A tryptophan on a loop, flanked by prolines, was the most distinctive residue of this site. It belonged to our target, a class I SAM-dependent methyltransferase from Chitinophaga, and the starting binder was a three-helix minibinder of 65 residues. Every structure and binding effect here was inferred by computation, not observed.

The target sequence: MTAEEALRLIRLPHPASTEPQTWADLGAGQGLFSQALLRQLPANSQVYAVDRDTTPPKSPGIVPQIMNFVTEEWPFPPLNGILMANSLHFVQDQHAFLRRAAKHLLPGGILLFVEYDTDTPNPWVPFPLSFSTLQALLRDLGLHPLQKIHTMPSKFGRAQLYSAWHEYARQ

The starting binder: MTEAERIVREVLAKYPDIDDPDDFHMAIVDRVLGDPDVSPGTPEEREEADKIERRIFEERARELR

Computed backbone of the complex, before any changes:
């Protein structure tokens, strides 16, 4: 996936604030989406690039964190947003996980997802979430609406990716 | 050879020039998505599939150096 494709997937419809933002990219891998996210954020923003197995490259505004974000306590300050690009589908108890994750968001904070639009599991996508499945999950948690940003085919032509976001309650 | 290794090697053969580990992963997902012959896997099988993917990709990367 190119940097431009990543940016299109996670481009939010308008800036939430002009103040510096703090986000976590959970399952950041090589940092492609962490970098794309940072380019959208106000100056002096930070992205915690979190991965269990891969050390994302350190760069200005990117803070690498090697940890298991499912099982370990989060060392981050309160967050303006959480990005999960192709990482929620590795979490078995997604309901419990998202309930805990939402507690780390400041009022008006963003949940931002990129996933394959399928419900058929396989060893590489064990807990898939089609858009309608993720929407239903978030509704059950009281984290609705989930708004779709973009859809695109994978580079290899068969898989469909979608991106979607939710604004956490301001109260 | 396990089913995971067979699939990973099939993808590498189809896309011999892939040098980005994230693109390689996506190629595997694209190959298996909606395939009725690929089982969901146990937790152990899923962990083994990840290890196989990483090992085979790193072996190819070393050979190209």
């Amino acid at each position: 996936m190119t940097a431009e494709e990543a940016l299109r997937l996670i481009r939010l419809p308008h800036p939430a604030s002009t103040e510096p933002q703090t986000w976590a990219d959970l399952g950041a891998g090589q940092g492609l989406f962490s970098q794309a996210l940072l380019r959208q954020l106000p100056a002096n923003s930070q992205v915690y690039a979190v991965d269990r197995d891969t050390t994302p490259p350190k760069s200005p505004g990117i803070v690498p964190q090697i940890m298991n974000f499912v099982t370990e306590e989060w060392p981050f300050p309160p967050l303006n947003g959480i990005l999960m690009a192709n990482s929620l589908h590795f979490v078995q108890d997604q309901h419990a996980f998202l309930r805990r994750a939402a507690k780390h968001l400041l009022p008006g904070g963003i949940l931002l997802f990129v996933e394959y639009d399928t419900d058929t599991p396989n060893p590489w996508v064990p807990f898939p979430l089609s858009f309608s499945t993720l929407q239903a999950l978030l509704r059950d948690l009281g984290l609705h609406p989930l708004q779709k940003i973009h859809t695109m085919p994978s580079k290899f032509g068969r898989a469909q990716l979608y991106s979607a976001w939710h604004e956490y309650a301001r109260q | 050879m396990t089913e995971a290794e067979r699939i990973v090697r099939e993808v590498l053969a189809k896309y011999p020039d892939i040098d980005d580990p994230d693109d390689f992963h996506m190629a595997i997902v694209d190959r298996v998505l909606g395939d009725p012959d690929v089982s969901p896997g146990t937790p152990e099988e899923r962990e083994e599939a990840d290890k196989i993917e990483r090992r085979i990709f790193e072996e190819r990367a070393r050979e190209l150096r």

That tryptophan was the target's Trp124, and all three binder helices met it. The second helix also reached another target loop, from Ser154 to Ala159. Every change was made in the binder, on the running best.

The first mutant combined aspartate 23 to isoleucine, valine 29 to alanine and aspartate 30 to glutamate, and predicted binding appeared diminished. Ile23 gave up a salt bridge to the target's Lys155, and Ala29 was too short to keep valine's packing against Tyr116 and Val125. Glu30 traded hydrogen bonds to Ser154 and the Arg158 and Ala159 backbone for others nearby, apparently without making up the losses.

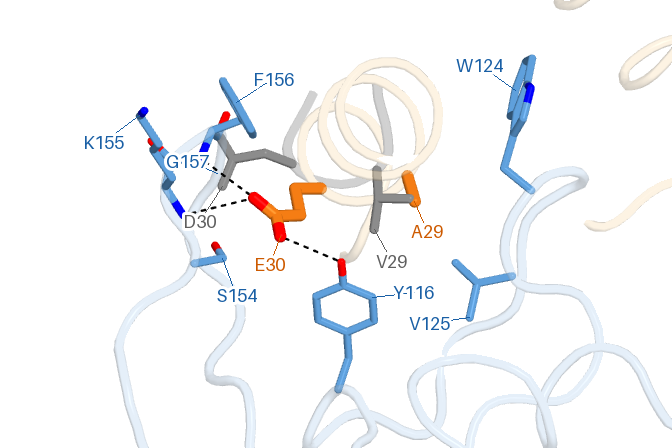
Aspartate 30 to glutamate and valine 29 to alanine near the target's Tyr116, Val125 and Ser154, with old side chains gray, new ones orange and target residues blue. Dashes in these pictures mark polar contacts in a single prediction; some don't hold up in repeat predictions, and the text doesn't count them.

Next came arginine 46 to valine, glutamate 47 to leucine and glutamate 53 to asparagine, giving a binder predicted to be about as tight as the running best. Val46 still lay against the target's Pro123 and Pro126, and Asn53 kept the hydrogen bond to Trp124. Leu47 lost a salt bridge to Arg52, so that pairing was either dispensable or compensated.

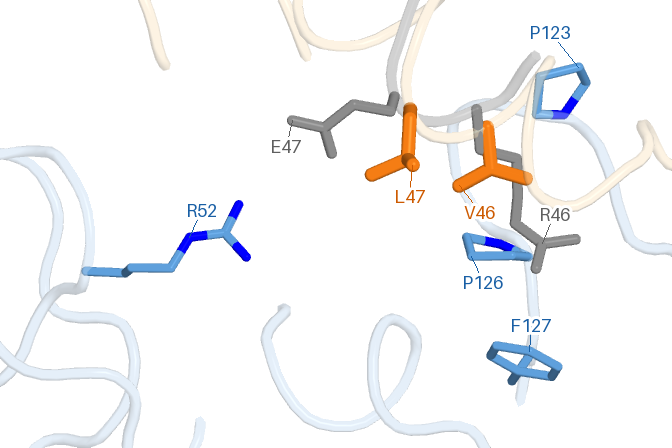
Arginine 46 to valine and glutamate 47 to leucine, with the target's Arg52, Pro123 and Pro126.

Introduced together, proline 40 to isoleucine and alanine 49 to phenylalanine produced a loss in predicted binding. Position 40 moved from the target's Pro121 to Pro126, while Phe49 touched Pro123 as well as Trp124. The contacts did not explain the loss, though removing a proline may have loosened the binder's loop.

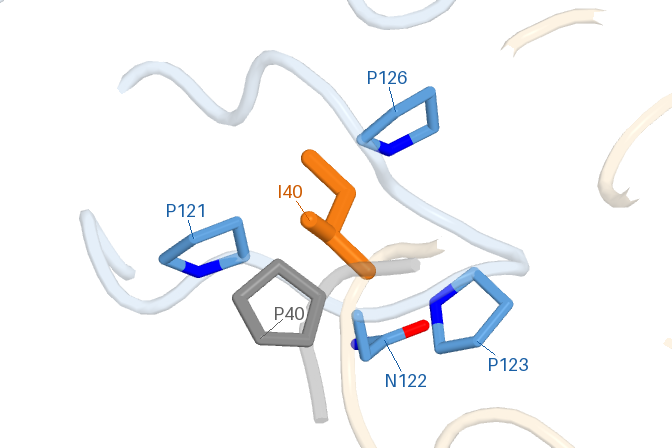
Proline 40 to isoleucine beside the target's Pro121 and Pro126.

With alanine 49 to leucine and glutamate 53 to valine, modelled binding was judged far worse. Leu49 still rested on the target's Trp124, but Val53 only grazed it and could not accept a hydrogen bond from the indole NH. The missing bond, the bulk at 49, or both could have been responsible.

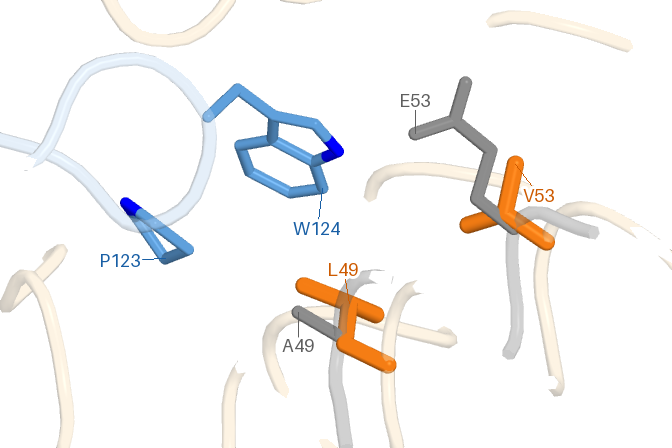
Alanine 49 to leucine and glutamate 53 to valine, with the target's Pro123 and Trp124.

When tyrosine 15 to aspartate, leucine 33 to arginine and arginine 46 to glutamine were applied, predicted binding went sharply down. The mutant could not be placed reliably, leaving only the old contacts to reason from. Tyr15 had leaned on the target's Phe156, and Leu33 on Thr118 and Ala159, so charges had replaced side chains that probably served as packing.

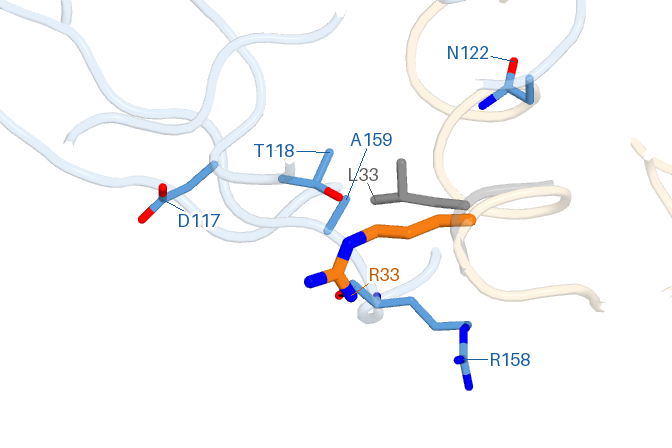
Leucine 33 to arginine near the target's Thr118, Arg158 and Ala159.

In the presence of valine 32 to isoleucine and alanine 49 to glutamate, computed binding appeared greatly diminished. The complex was too uncertain to read. Both original residues had bordered the target's Trp124, where an extra methyl group or a carboxylate may have been hard to accommodate.

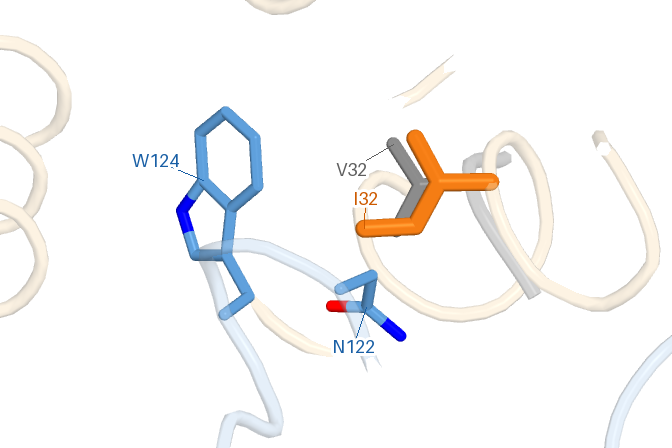
Valine 32 to isoleucine beside the target's Asn122 and Trp124.

Then came aspartate 23 to alanine with serine 39 to glycine, a mutant expected to bind about as tightly as the running best. Ala23 lost the salt bridge to the target's Lys155 and a hydrogen bond to the Met1 backbone. Gly39, like the serine, just brushed Asn122 and Pro123. Either those polar links mattered little, or the glycine offset their loss.

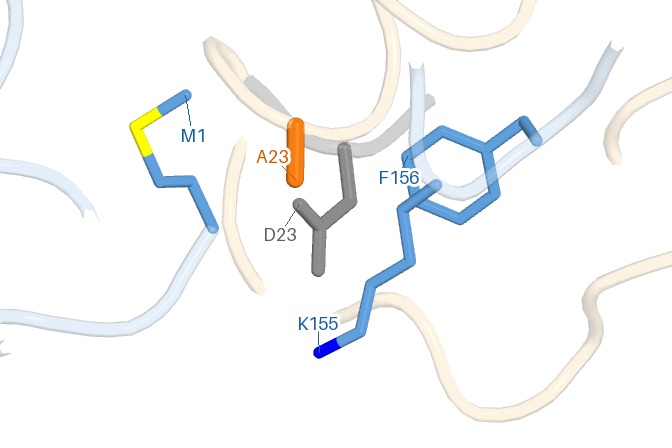
Aspartate 23 to alanine, with the target's Met1, Lys155 and Phe156.

Valine 38 to tyrosine, proline 40 to lysine and arginine 46 to tyrosine together produced a loss in modelled binding. Tyr38 reached the target's Pro123, and Tyr46 met Phe90 and Pro126. But Lys40 scarcely touched Pro121, and the binder's Met26 came away from Phe156. New aromatic contacts did not guarantee a better overall fit.

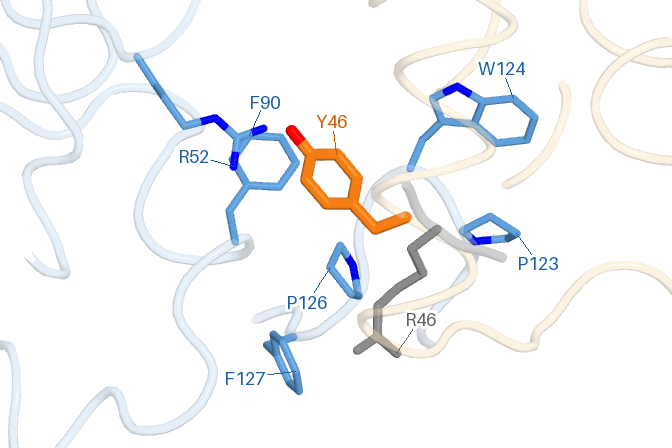
Arginine 46 to tyrosine among the target's Phe90, Pro123 and Pro126.

The mutant with proline 21 to histidine, isoleucine 28 to tryptophan and valine 29 to phenylalanine was judged far worse in predicted binding. No trustworthy arrangement emerged. Ile28 had sat against the target's Trp124, and Val29 against Tyr116 and Val125, so large rings plausibly overfilled space that was already occupied.

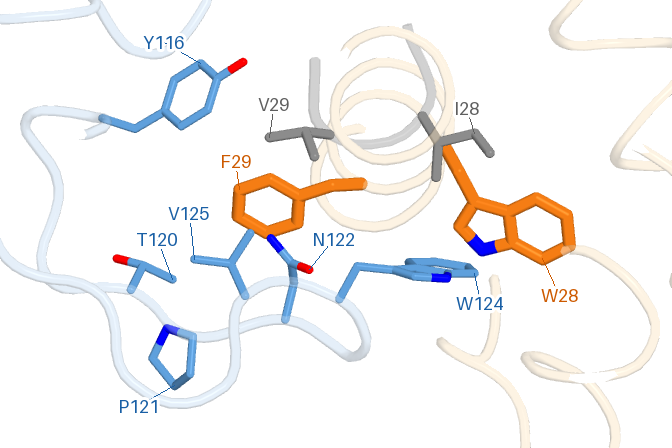
Valine 29 to phenylalanine and isoleucine 28 to tryptophan near the target's Tyr116, Trp124 and Val125.

With aspartate 30 to arginine and proline 40 to alanine, expected binding went steeply down. Again the binder's position was unresolved. Asp30 had hydrogen-bonded to the target's Ser154 and the backbone of Arg158 and Ala159. A short carboxylate suits a loop offering hydrogen-bond donors, and a long cation probably did not, although the proline was lost too.

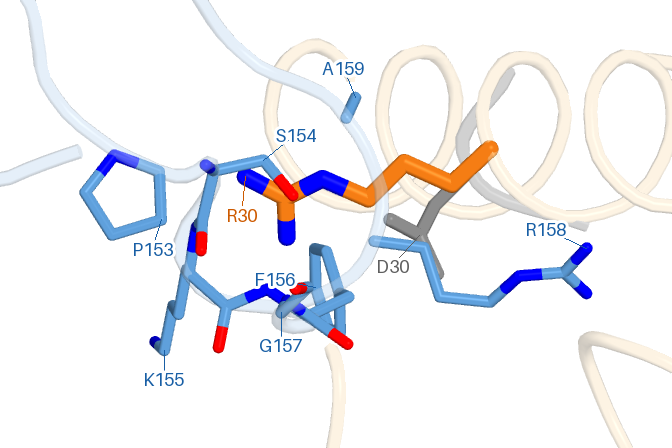
Aspartate 30 to arginine, laid onto the earlier design's pose, beside the target's loop from Pro153 to Ala159.

In the presence of alanine 27 to valine, arginine 31 to tyrosine and valine 32 to phenylalanine, predicted binding appeared much diminished. There was no dependable model of the complex. Ala27 had faced the target's Phe156, and Val32 had fitted against Asn122 and Trp124, so crowding was a reasonable guess.

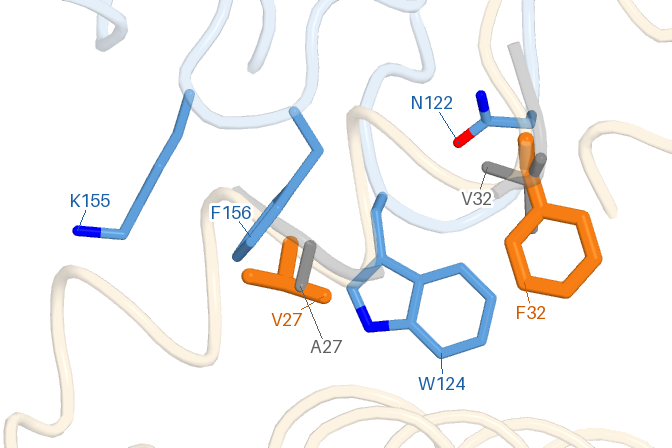
Valine 32 to phenylalanine and alanine 27 to valine, with the target's Asn122, Trp124 and Phe156.

Next were isoleucine 28 to serine, alanine 49 to arginine and glutamate 53 to methionine, which made a looser predicted binder than the running best. Ser28 gained a hydrogen bond to the target's Trp124, and Arg49 one to the Pro123 backbone. Met53, however, offered only packing where glutamate had hydrogen-bonded, and the binder's Ala4 lost touch with Trp124. The new bonds apparently did not repay the disturbance around the ring.

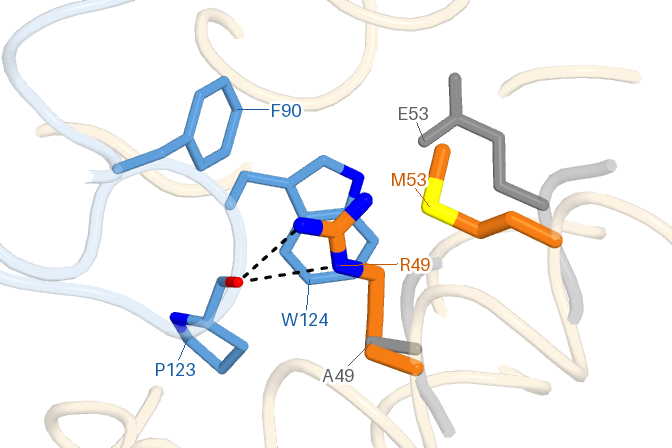
Alanine 49 to arginine and glutamate 53 to methionine near the target's Pro123 and Trp124.

Introduced into the running best, serine 39 to glycine and arginine 46 to isoleucine produced a gain in predicted binding, and both were carried forward. Ile46 kept arginine's contacts with the target's Pro123 and Pro126, and the binder's Val8 now reached Trp124. A compact hydrocarbon suits proline rings, and glycine may have eased the binder's loop. Yet Gly39 and the similar Val46 had each appeared in neutral mutants, so neither change could claim the credit alone.

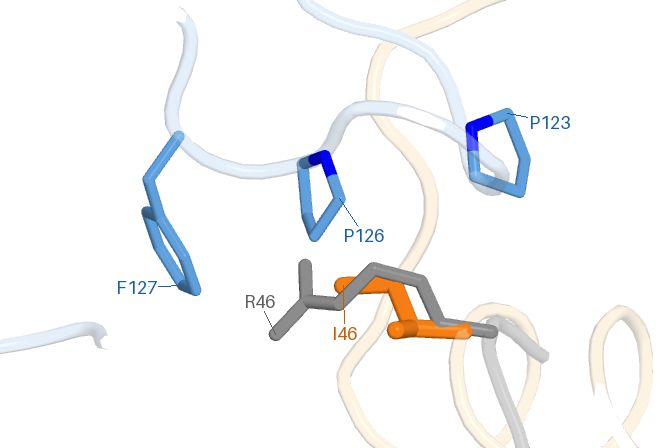
Arginine 46 to isoleucine, with the target's Pro123, Pro126 and Phe127.

Against this new running best, aspartate 23 to glycine with aspartate 50 to glutamate was judged worse in computed binding. Glu50 behaved like the aspartate, pairing with the target's Arg52 while staying close to Asp53. Gly23 lost the links to Met1 and Lys155, and the binder's Met26 left Phe156. Since the Ala23 mutant had tolerated similar losses, glycine's tendency to weaken a helix may have contributed.

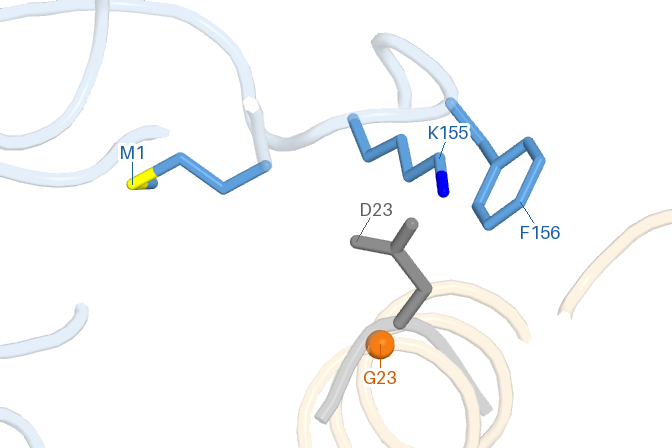
Aspartate 23 to glycine beside the target's Met1, Lys155 and Phe156.

When aspartate 20 to serine, glutamate 53 to threonine and glutamate 63 to arginine were applied, predicted binding went up, and all three were kept. Thr53 preserved the hydrogen bond to the target's Trp124, and the binder's His25 gained one to that residue's backbone. Threonine resembles valine in shape but has a hydroxyl, which may have mattered here. Ser20 and Arg63 made no lasting target contact, though indirect effects, including the shift in charge, could not be excluded.

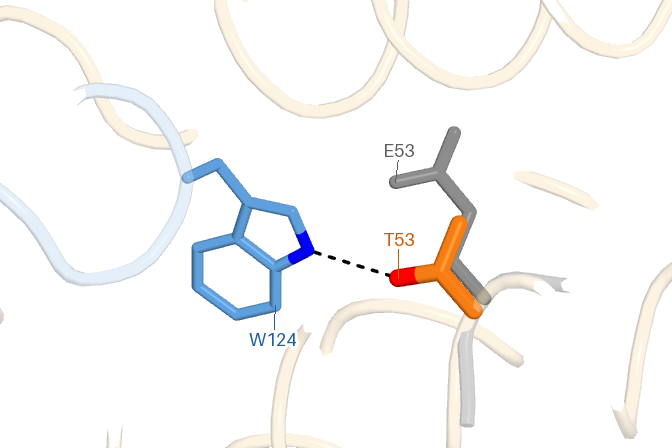
Glutamate 53 to threonine beside the target's Trp124.

In the presence of threonine 2 to serine and arginine 60 to histidine, modelled binding appeared essentially unaffected. Neither position engaged the target before or after, and the changes were not kept.

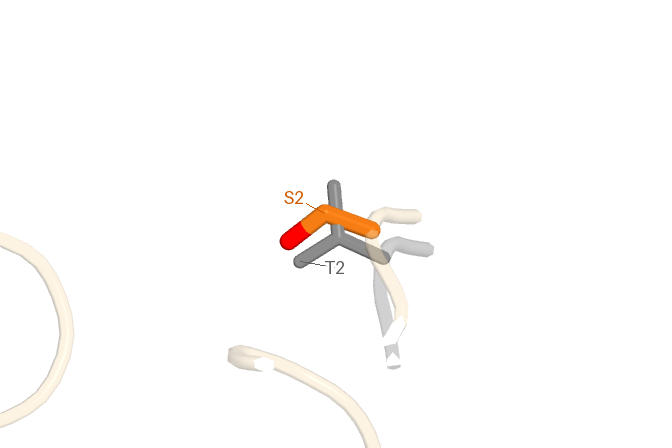
Threonine 2 to serine, with no target residue close enough to be drawn.

The best design overall therefore carried Ser20, Gly39, Ile46, Thr53 and Arg63. It was predicted to bind far better than the start, with a confidently modelled interface.

Its sequence: MTEAERIVREVLAKYPDIDSPDDFHMAIVDRVLGDPDVGPGTPEEIEEADKITRRIFEERARRLR

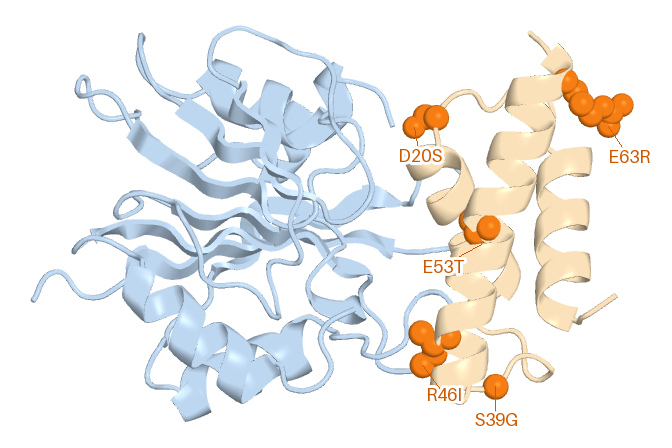
The whole final complex, with the target pale blue, the binder pale orange and the side chains that differ from the start as orange spheres.

So what did this target want? With the caution that changes always came in groups, the predictions favored a close, mostly nonpolar enclosure for its Trp124, built from the binder's Ala4, Ile7, Val8, His25, Ile28, Val32 and Ala49. They favored a hydrogen-bonding side chain at 53, with threonine in the best design, and a branched hydrocarbon at 46 against the target's Pro126. The binder's Val29 and Leu33 covered the patch around Tyr116 and Thr118, and its Pro40 met Pro121. At the other target loop, the predictions favored keeping Asp30 for Ser154 and the nearby backbone, with the binder's Tyr15, Ile18, Met26 and Ala27 around Phe156.

They disfavored mutants that enlarged position 32 or 49, resized 28 or 29, put a nonpolar residue at 53, or replaced Asp30 or Pro40. The salt bridges from binder positions 23 and 47 looked more negotiable than the snug fit around the tryptophan.